Substitutions in a nanobody designed against glycine cleavage system H protein

The target was a bacterial glycine cleavage system H protein: MSVPTDLLYSKDHEWVKKEADGKVRIGITEFAQKELGDIVFVELPEVGAELSAGDSFGSVESVKTVSELYAPVNGVVSEINDELEDSPEFVNESPYEKAWMIELESVDESAFEQLLDAAAYEKLIG

The starting nanobody, numbered sequentially like the target rather than by an antibody scheme, was: DVQLVESGGGLVQPGGSLRLSCAASESISGISGLAWYRQGPGEQRELVAVIHSSGRTVYADSVKGRFTISRDNAKNMVYLLMSNLRPEDTAVYYCNRGYFAPWGQGTQVTVSS

The predicted pose of the binder on its target:
């Protein structure tokens, strides 16, 4: 499974997709879900939560571990993916499409300069 | 970086109780999920209990009904109350906030007569 070239990445294995109107969508990478195993629960923040880069925005739980989720950029949560409550397995099955986790608005565009492109992220995960 | 330090382990007899503590170096109020794990001799580390910021708790089948995880955000502490201990509970116990986060030294629990 290759690393999508149209996304940006954090060192904590979150991806960032730029959307219209300066919004972004956030989820975890194929590498991360593979390392965590079968996801059985996802905890997400409330809409309206204000996040700084590096803040926890939630967690994912598999049968063998739990992992904190970190905001790769600043912003205010404008939407959450409610489908992950009933279908946490989307994190394993479709990490880049069905399993987006939060949408942020009011993102400082300078935050993208700190993120990794696909090539840099691919080097990170080896 | 939040550091988590485990303590409270020791030697207990079968049927005994212990309370493990996990002290955080920074506030845990913003941390969504915290968990205890254990690793027995020659075994892989296994998840024991999870507590989420929502209050949701999850337990491994092997400890359900005997162990209770709790968190005290004001004290930056996570606890594992272990009751009715058995020899198979012998392990080093770790608390952690994420699969990719560094592991602490853990605290040894030994259940033996």
């Amino acid at each position: 499974m290759s690393v999508p070239t149209d996304l940006l990445y954090s060192k904590d294995h979150e991806w960032v997709k730029k959307e219209a109107d300066g919004k972004v969508r956030i989820g975890i990478t194929e590498f991360a879900q593979k390392e965590l195993g079968d996801i059985v629960f996802v905890e997400l923040p409330e809409v309206g939560a204000e996040l700084s880069a590096g803040d926890s925005f939630g967690s994912v739980e598999s049968v063998k571990t739990v992992s904190e989720l970190y905001a790769p950029v600043n912003g205010v949560v404008s939407e959450i993916n409610d489908e992950l409550e009933d279908s946490p397995e989307f994190v394993n099955e479709s990490p880049y499409e069905k399993a987006w986790m939060i949408e942020l608005e009011s993102v400082d565009e300078s935050a993208f300069e700190q993120l990794l492109d696909a090539a840099a992220y691919e080097k990170l995960i080896g | 970086d939040v550091q988590l330090v485990e303590s409270g382990g020791g030697l207990v007899q079968p049927g005994g109780s212990l309370r493990l503590s996990c002290a955080a170096s920074e506030s845990i109020s913003g941390i969504s999920g915290l968990a205890w794990y254990r690793q027995g001799p020659g075994e892989q580390r296994e998840l024991v209990a999870v507590i989420h910021s929502s209050g949701r708790t999850v337990y491994a089948d092997s400890v359900k009904g005997r162990f209770t995880i709790s968190r005290d955000n004001a004290k930056n502490m996570v606890y594992l109350l272990m009751s009715n201990l058995r020899p198979e509970d012998t392990a080093v116990y770790y608390c952690n906030r994420g699969y990719f986060a560094p592991w602490g030294q853990g605290t040894q629990v030994t259940v033996s007569s």

All structures and binding effects described here were predicted by computation, not measured in the laboratory.

The first candidate changed F to G at position 100 in CDR3 and was far inferior by the score to the starting design, which remained the template. The binder's F100 had rested against target H13 and the helical residues A32, E35 and L36. With glycine, the complex could not be modelled reliably, suggesting that the ring was an important anchor.

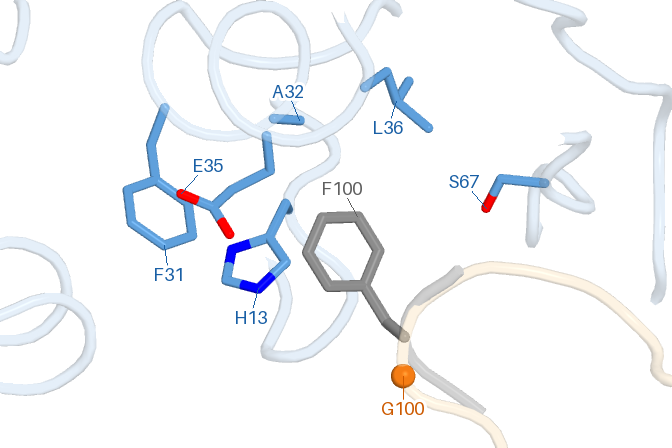
F to G at position 100 near target H13, A32, E35 and L36, with the old side chain gray, the new one orange and target residues blue. The close-ups each come from a single predicted structure, whose polar contacts are dashed; the description keeps to bonds found in a majority of the models.

Substituting F to R at position 100 gave a candidate far inferior by the score, and it was discarded. No dependable binding arrangement emerged. Arginine is large, but its flexible, charged side chain probably could not replace a flat ring against target A32 and L36.

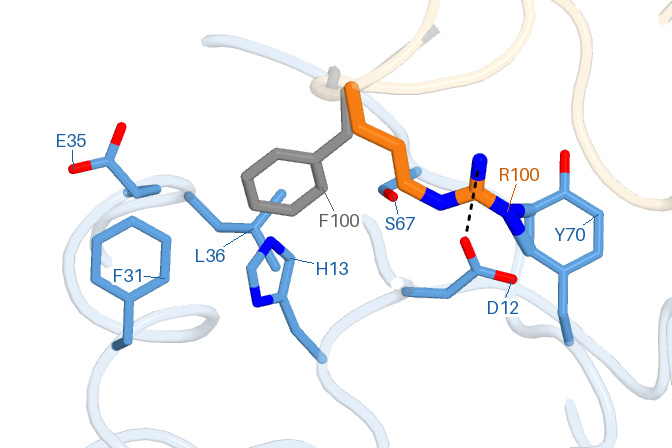
F to R at position 100, with target D12, H13, E35, L36 and Y70.

With L to M at position 34 in CDR1, the score was essentially unchanged and the template was retained. Neither side chain made lasting contact with the target. Binder V58 no longer lay against target E61, at no evident cost.

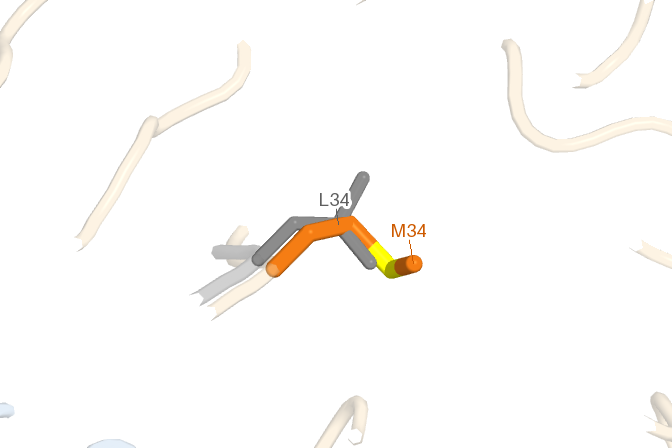
L to M at position 34, with no target residue near enough to draw.

The candidate carrying V to K at position 58 in CDR2 was superior by the score and became the template. Valine had only packed against E61, on a target strand. Lysine preserved that packing and added a salt bridge to the same glutamate, which plausibly accounted for the predicted gain.

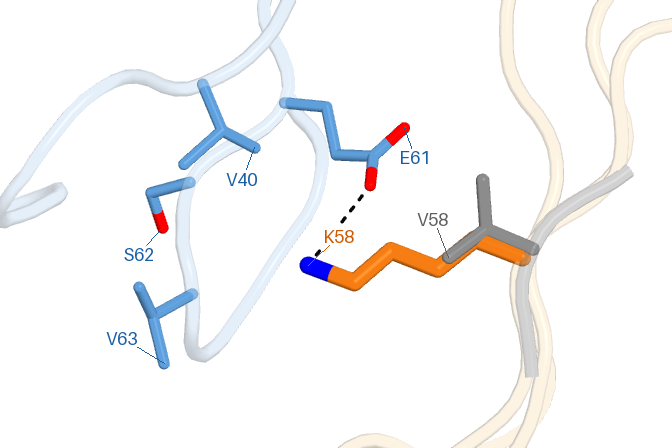
V to K at position 58, beside target V40, E61, S62 and V63.

On the new template, F to R at position 100 proved far inferior by the score and was not kept. The arginine left the ring's partners, target H13, A32 and E35, to lie against D12 and Y70, with a salt bridge to E14 and hydrogen bonds to the D12 and E68 backbones. Binder Y99 gained contact with target S67 but lost its hydrogen bond to E35. The new polar interactions apparently did not compensate for vacating the aromatic site.

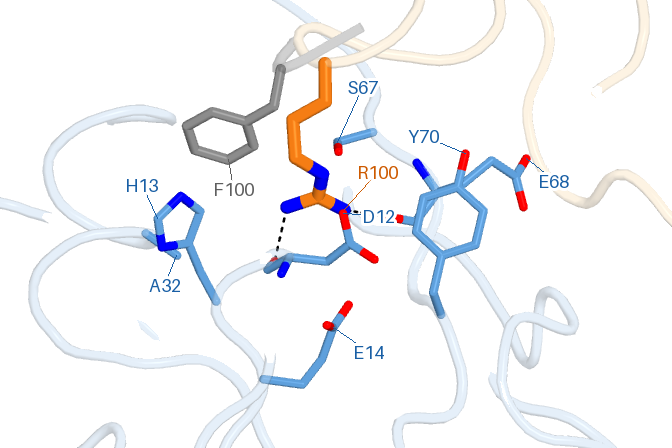
F to R at position 100, with target D12, H13, E14, E68 and Y70.

Y to F at position 99 together with F to L at position 100 was inferior by the score, so neither was adopted. Binder F99 still lay against target E35 and L36 and now met S67, but lacked the hydroxyl that had bonded to E35. Packing on target T65 and a backbone hydrogen bond to V66 also disappeared. The smaller L100 only grazed target H13, and either substitution could have contributed to the decline.

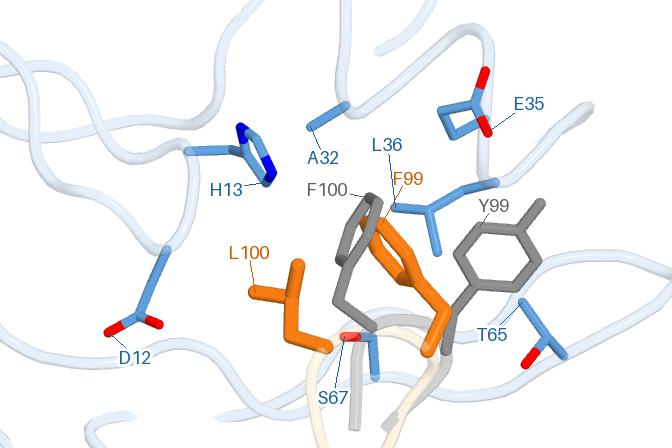
Y to F at position 99 and F to L at position 100, near target H13, E35, L36 and S67.

The next candidate combined I to L at position 31 with F to W at position 100 and, being superior by the score, replaced the template. Binder L31 settled against target E68, which isoleucine had scarcely reached. W100 covered target H13, A32 and E35 and regained the L36 contact seen in the starting design, consistent with a broader ring filling the site more fully. Binder S53 gained a backbone hydrogen bond to target E43, and Y99 exchanged its backbone bond to V66 for one to S67. The two substitutions' contributions were not separated.

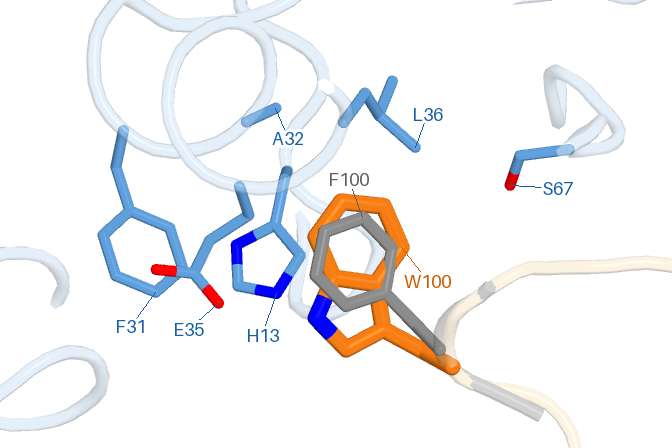
F to W at position 100, among target H13, F31, A32, E35 and L36.

Pairing S to R at position 32 with R to G at position 56 yielded a candidate inferior by the score, and the template stood. Binder S32 had hydrogen-bonded to target E43 and S59. Arginine gave up those bonds, lying along E43, F57 and G58 and bonding to S56 instead, while the glycine abandoned the packing on target F41. Binder H52 and S54 also lost their bonds to S59 and E43, respectively, suggesting that the pair had disturbed a shared polar network.

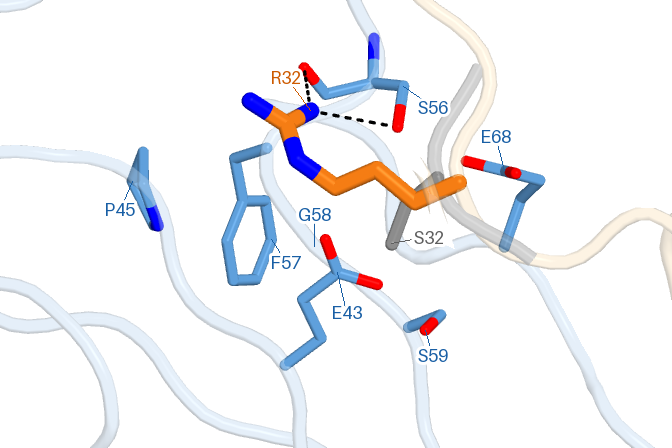
S to R at position 32, with target E43, S56, F57, G58 and S59.

S to K at position 54 with W to E at position 100 was far inferior by the score and was set aside. Binder K54 traded serine's side-chain bond to target E43 for packing there, a hydrogen bond to the L44 backbone and a salt bridge to E46. E100, however, made no stable contact, and neighbouring Y99 lost its bonds to target E35 and S67 and its packing on T65. Given the earlier results at position 100, the likelier cause was removing the ring and placing a negative charge near target E35.

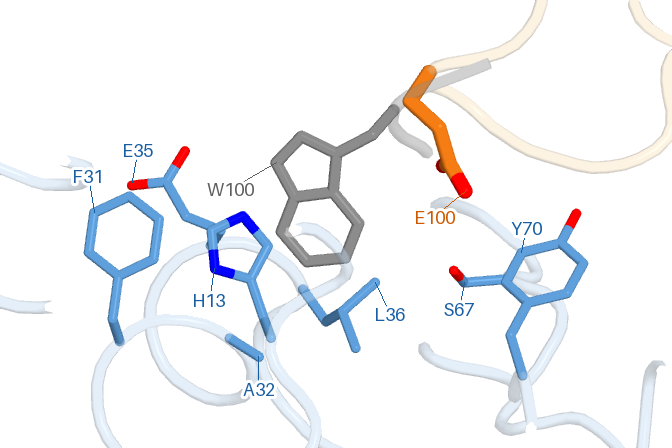
W to E at position 100, near target H13, A32, E35 and L36.

Changing G to R at position 30 in CDR1 left the score about level, and glycine was kept. Both residues merely brushed target S56, so the added charge seemed to find no partner.

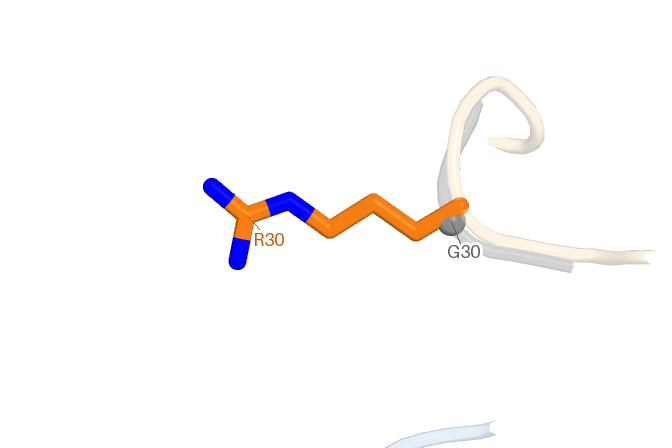
G to R at position 30, with no target residue within drawing range.

By the score, V to W at position 50 in CDR2 was far inferior to the template, which was retained. Valine had fitted against target V66, whereas the tryptophan candidate produced no trustworthy model of the complex. The large ring probably could not fit where the two proteins met closely.

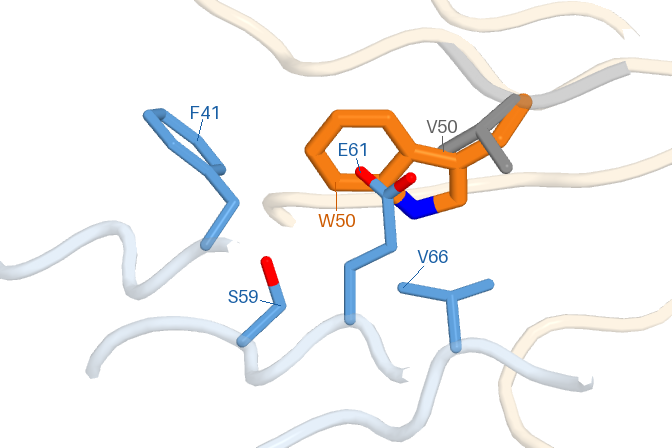
V to W at position 50, laid onto the earlier design's pose, with target F41, S59, E61 and V66.

A candidate with S to H at position 54 and K to L at position 58 was inferior by the score and went no further. Binder H54 lay against target F41 and E43 and still bonded to E43, but the backbone bonds from positions 53 and 54 to that residue were lost. L58 touched target E61 without a salt bridge, much as the original valine had. Both losses may have mattered.

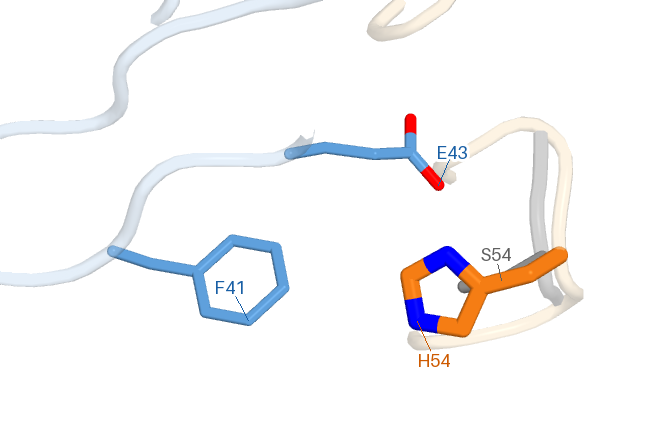
S to H at position 54, next to target F41 and E43.

Introducing G to A at position 30 and S to G at position 32 made the candidate far inferior by the score, and both were dropped. Binder A30, like glycine, hardly reached target S56. G32 kept its backbone bond to target E68 but lost all of serine's contacts with E43, G58 and S59, and adjacent G33 lost its own bond to E68. The contacts pointed to the missing serine, although neither substitution was tested alone.

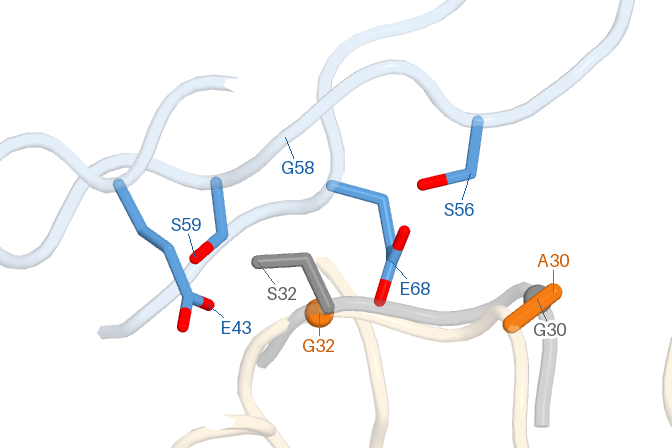
S to G at position 32 and G to A at position 30, with target E43, S56, G58, S59 and E68.

The combination of L to Y at position 31 and R to P at position 97 was inferior by the score and left the template in place. Binder Y31 lay against target E68 as leucine had. In CDR3, R97 had formed a backbone-to-backbone hydrogen bond with target E68 and a further bond to Y70, whereas proline only skimmed V66, S67 and E68. Proline has no backbone NH and restricts the chain's shape, which may have prevented pairing with the target strand.

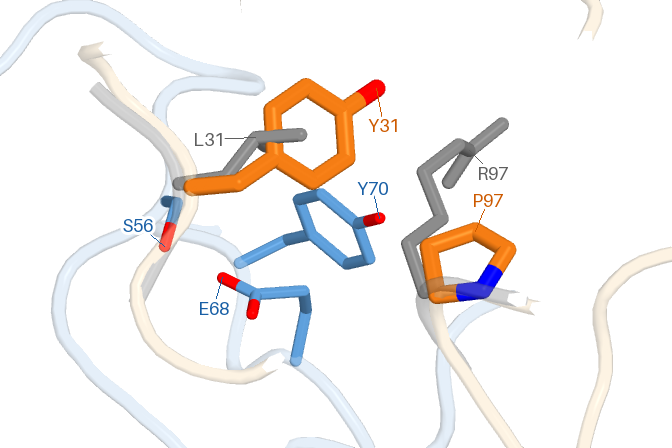
R to P at position 97 and L to Y at position 31, with target S56, E68 and Y70.

S to K at position 54 combined with R to V at position 97 was superior by the score, and this candidate became the template. Binder K54 retained the backbone bond to target E43, packed against it, and again reached the L44 backbone and E46, this time with W100 in place. V97 gave up the bond to target Y70 but, unlike proline, preserved backbone pairing with E68. The salt bridge to E46 may have helped, but so may valine's preference for an extended backbone.

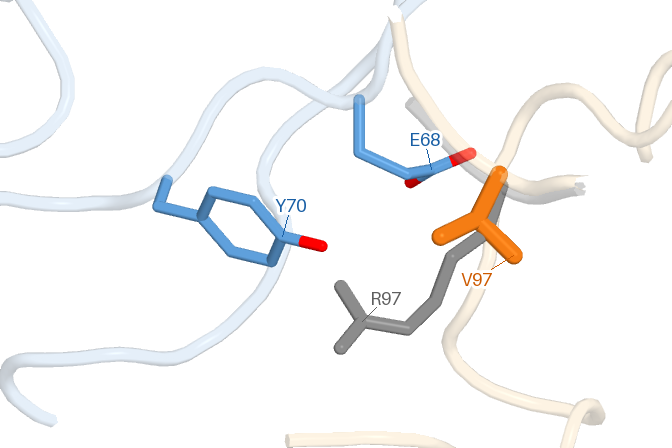
R to V at position 97, beside target E68 and Y70.

The substitution S to T at position 32 gave a result inferior by the score and was not carried forward. Threonine still bonded to target S59 and added bonds to E68 and the G58 backbone, but lost the one to E43. Binder H52 switched a hydrogen bond from target S59 to E43 and no longer packed on E43, while V50 lost contact with E61. Even one extra methyl group appeared to unsettle this network.

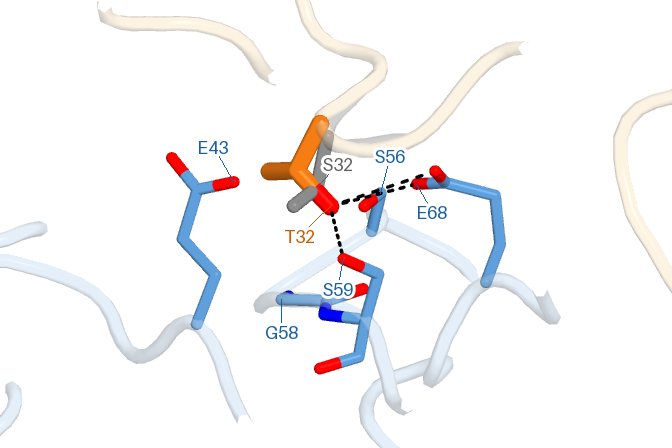
S to T at position 32, with target E43, G58, S59 and E68.

The best design carried L31, K54, K58, V97 and W100. It was far superior by the score to the starting design, and its interface was predicted with confidence.

Its sequence was: DVQLVESGGGLVQPGGSLRLSCAASESISGLSGLAWYRQGPGEQRELVAVIHSKGRTKYADSVKGRFTISRDNAKNMVYLLMSNLRPEDTAVYYCNVGYWAPWGQGTQVTVSS

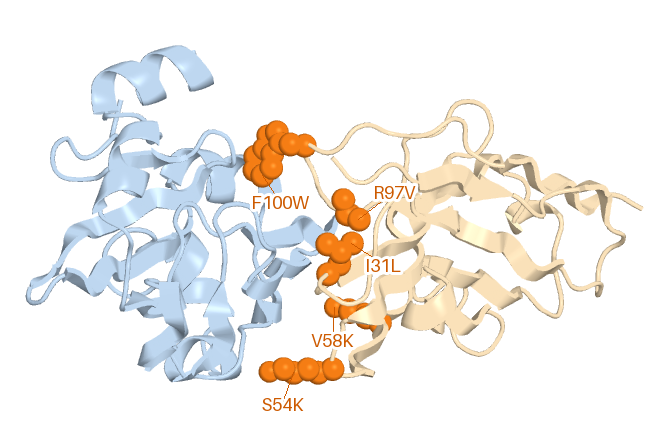
The final complex, with the target pale blue, the binder pale orange and side chains that differ from the start as orange spheres.

Overall, the predictions favored a large aromatic residue at binder position 100, against target H13, A32, E35 and L36, supported by Y99 bonding to E35. They favored serine at position 32, sharing a hydrogen-bond network around target E43 and S59 with H52 and S53, a compact side chain at position 50 against target V66, and a residue at position 97 able to pair its backbone with target E68. Framework residues Y37 and L47 contacted the target's K64 to V66 segment but were never varied.

Lysines near target glutamates featured in superior candidates, at position 54 by E46 and position 58 by E61, although in the final model it was binder R56 rather than K58 that bridged to E61. Positive charge made no appreciable difference at peripheral position 30. The predictions argued against small or charged residues at position 100 and tryptophan at position 50 and, less firmly, against proline at position 97 or replacing the serine at position 32.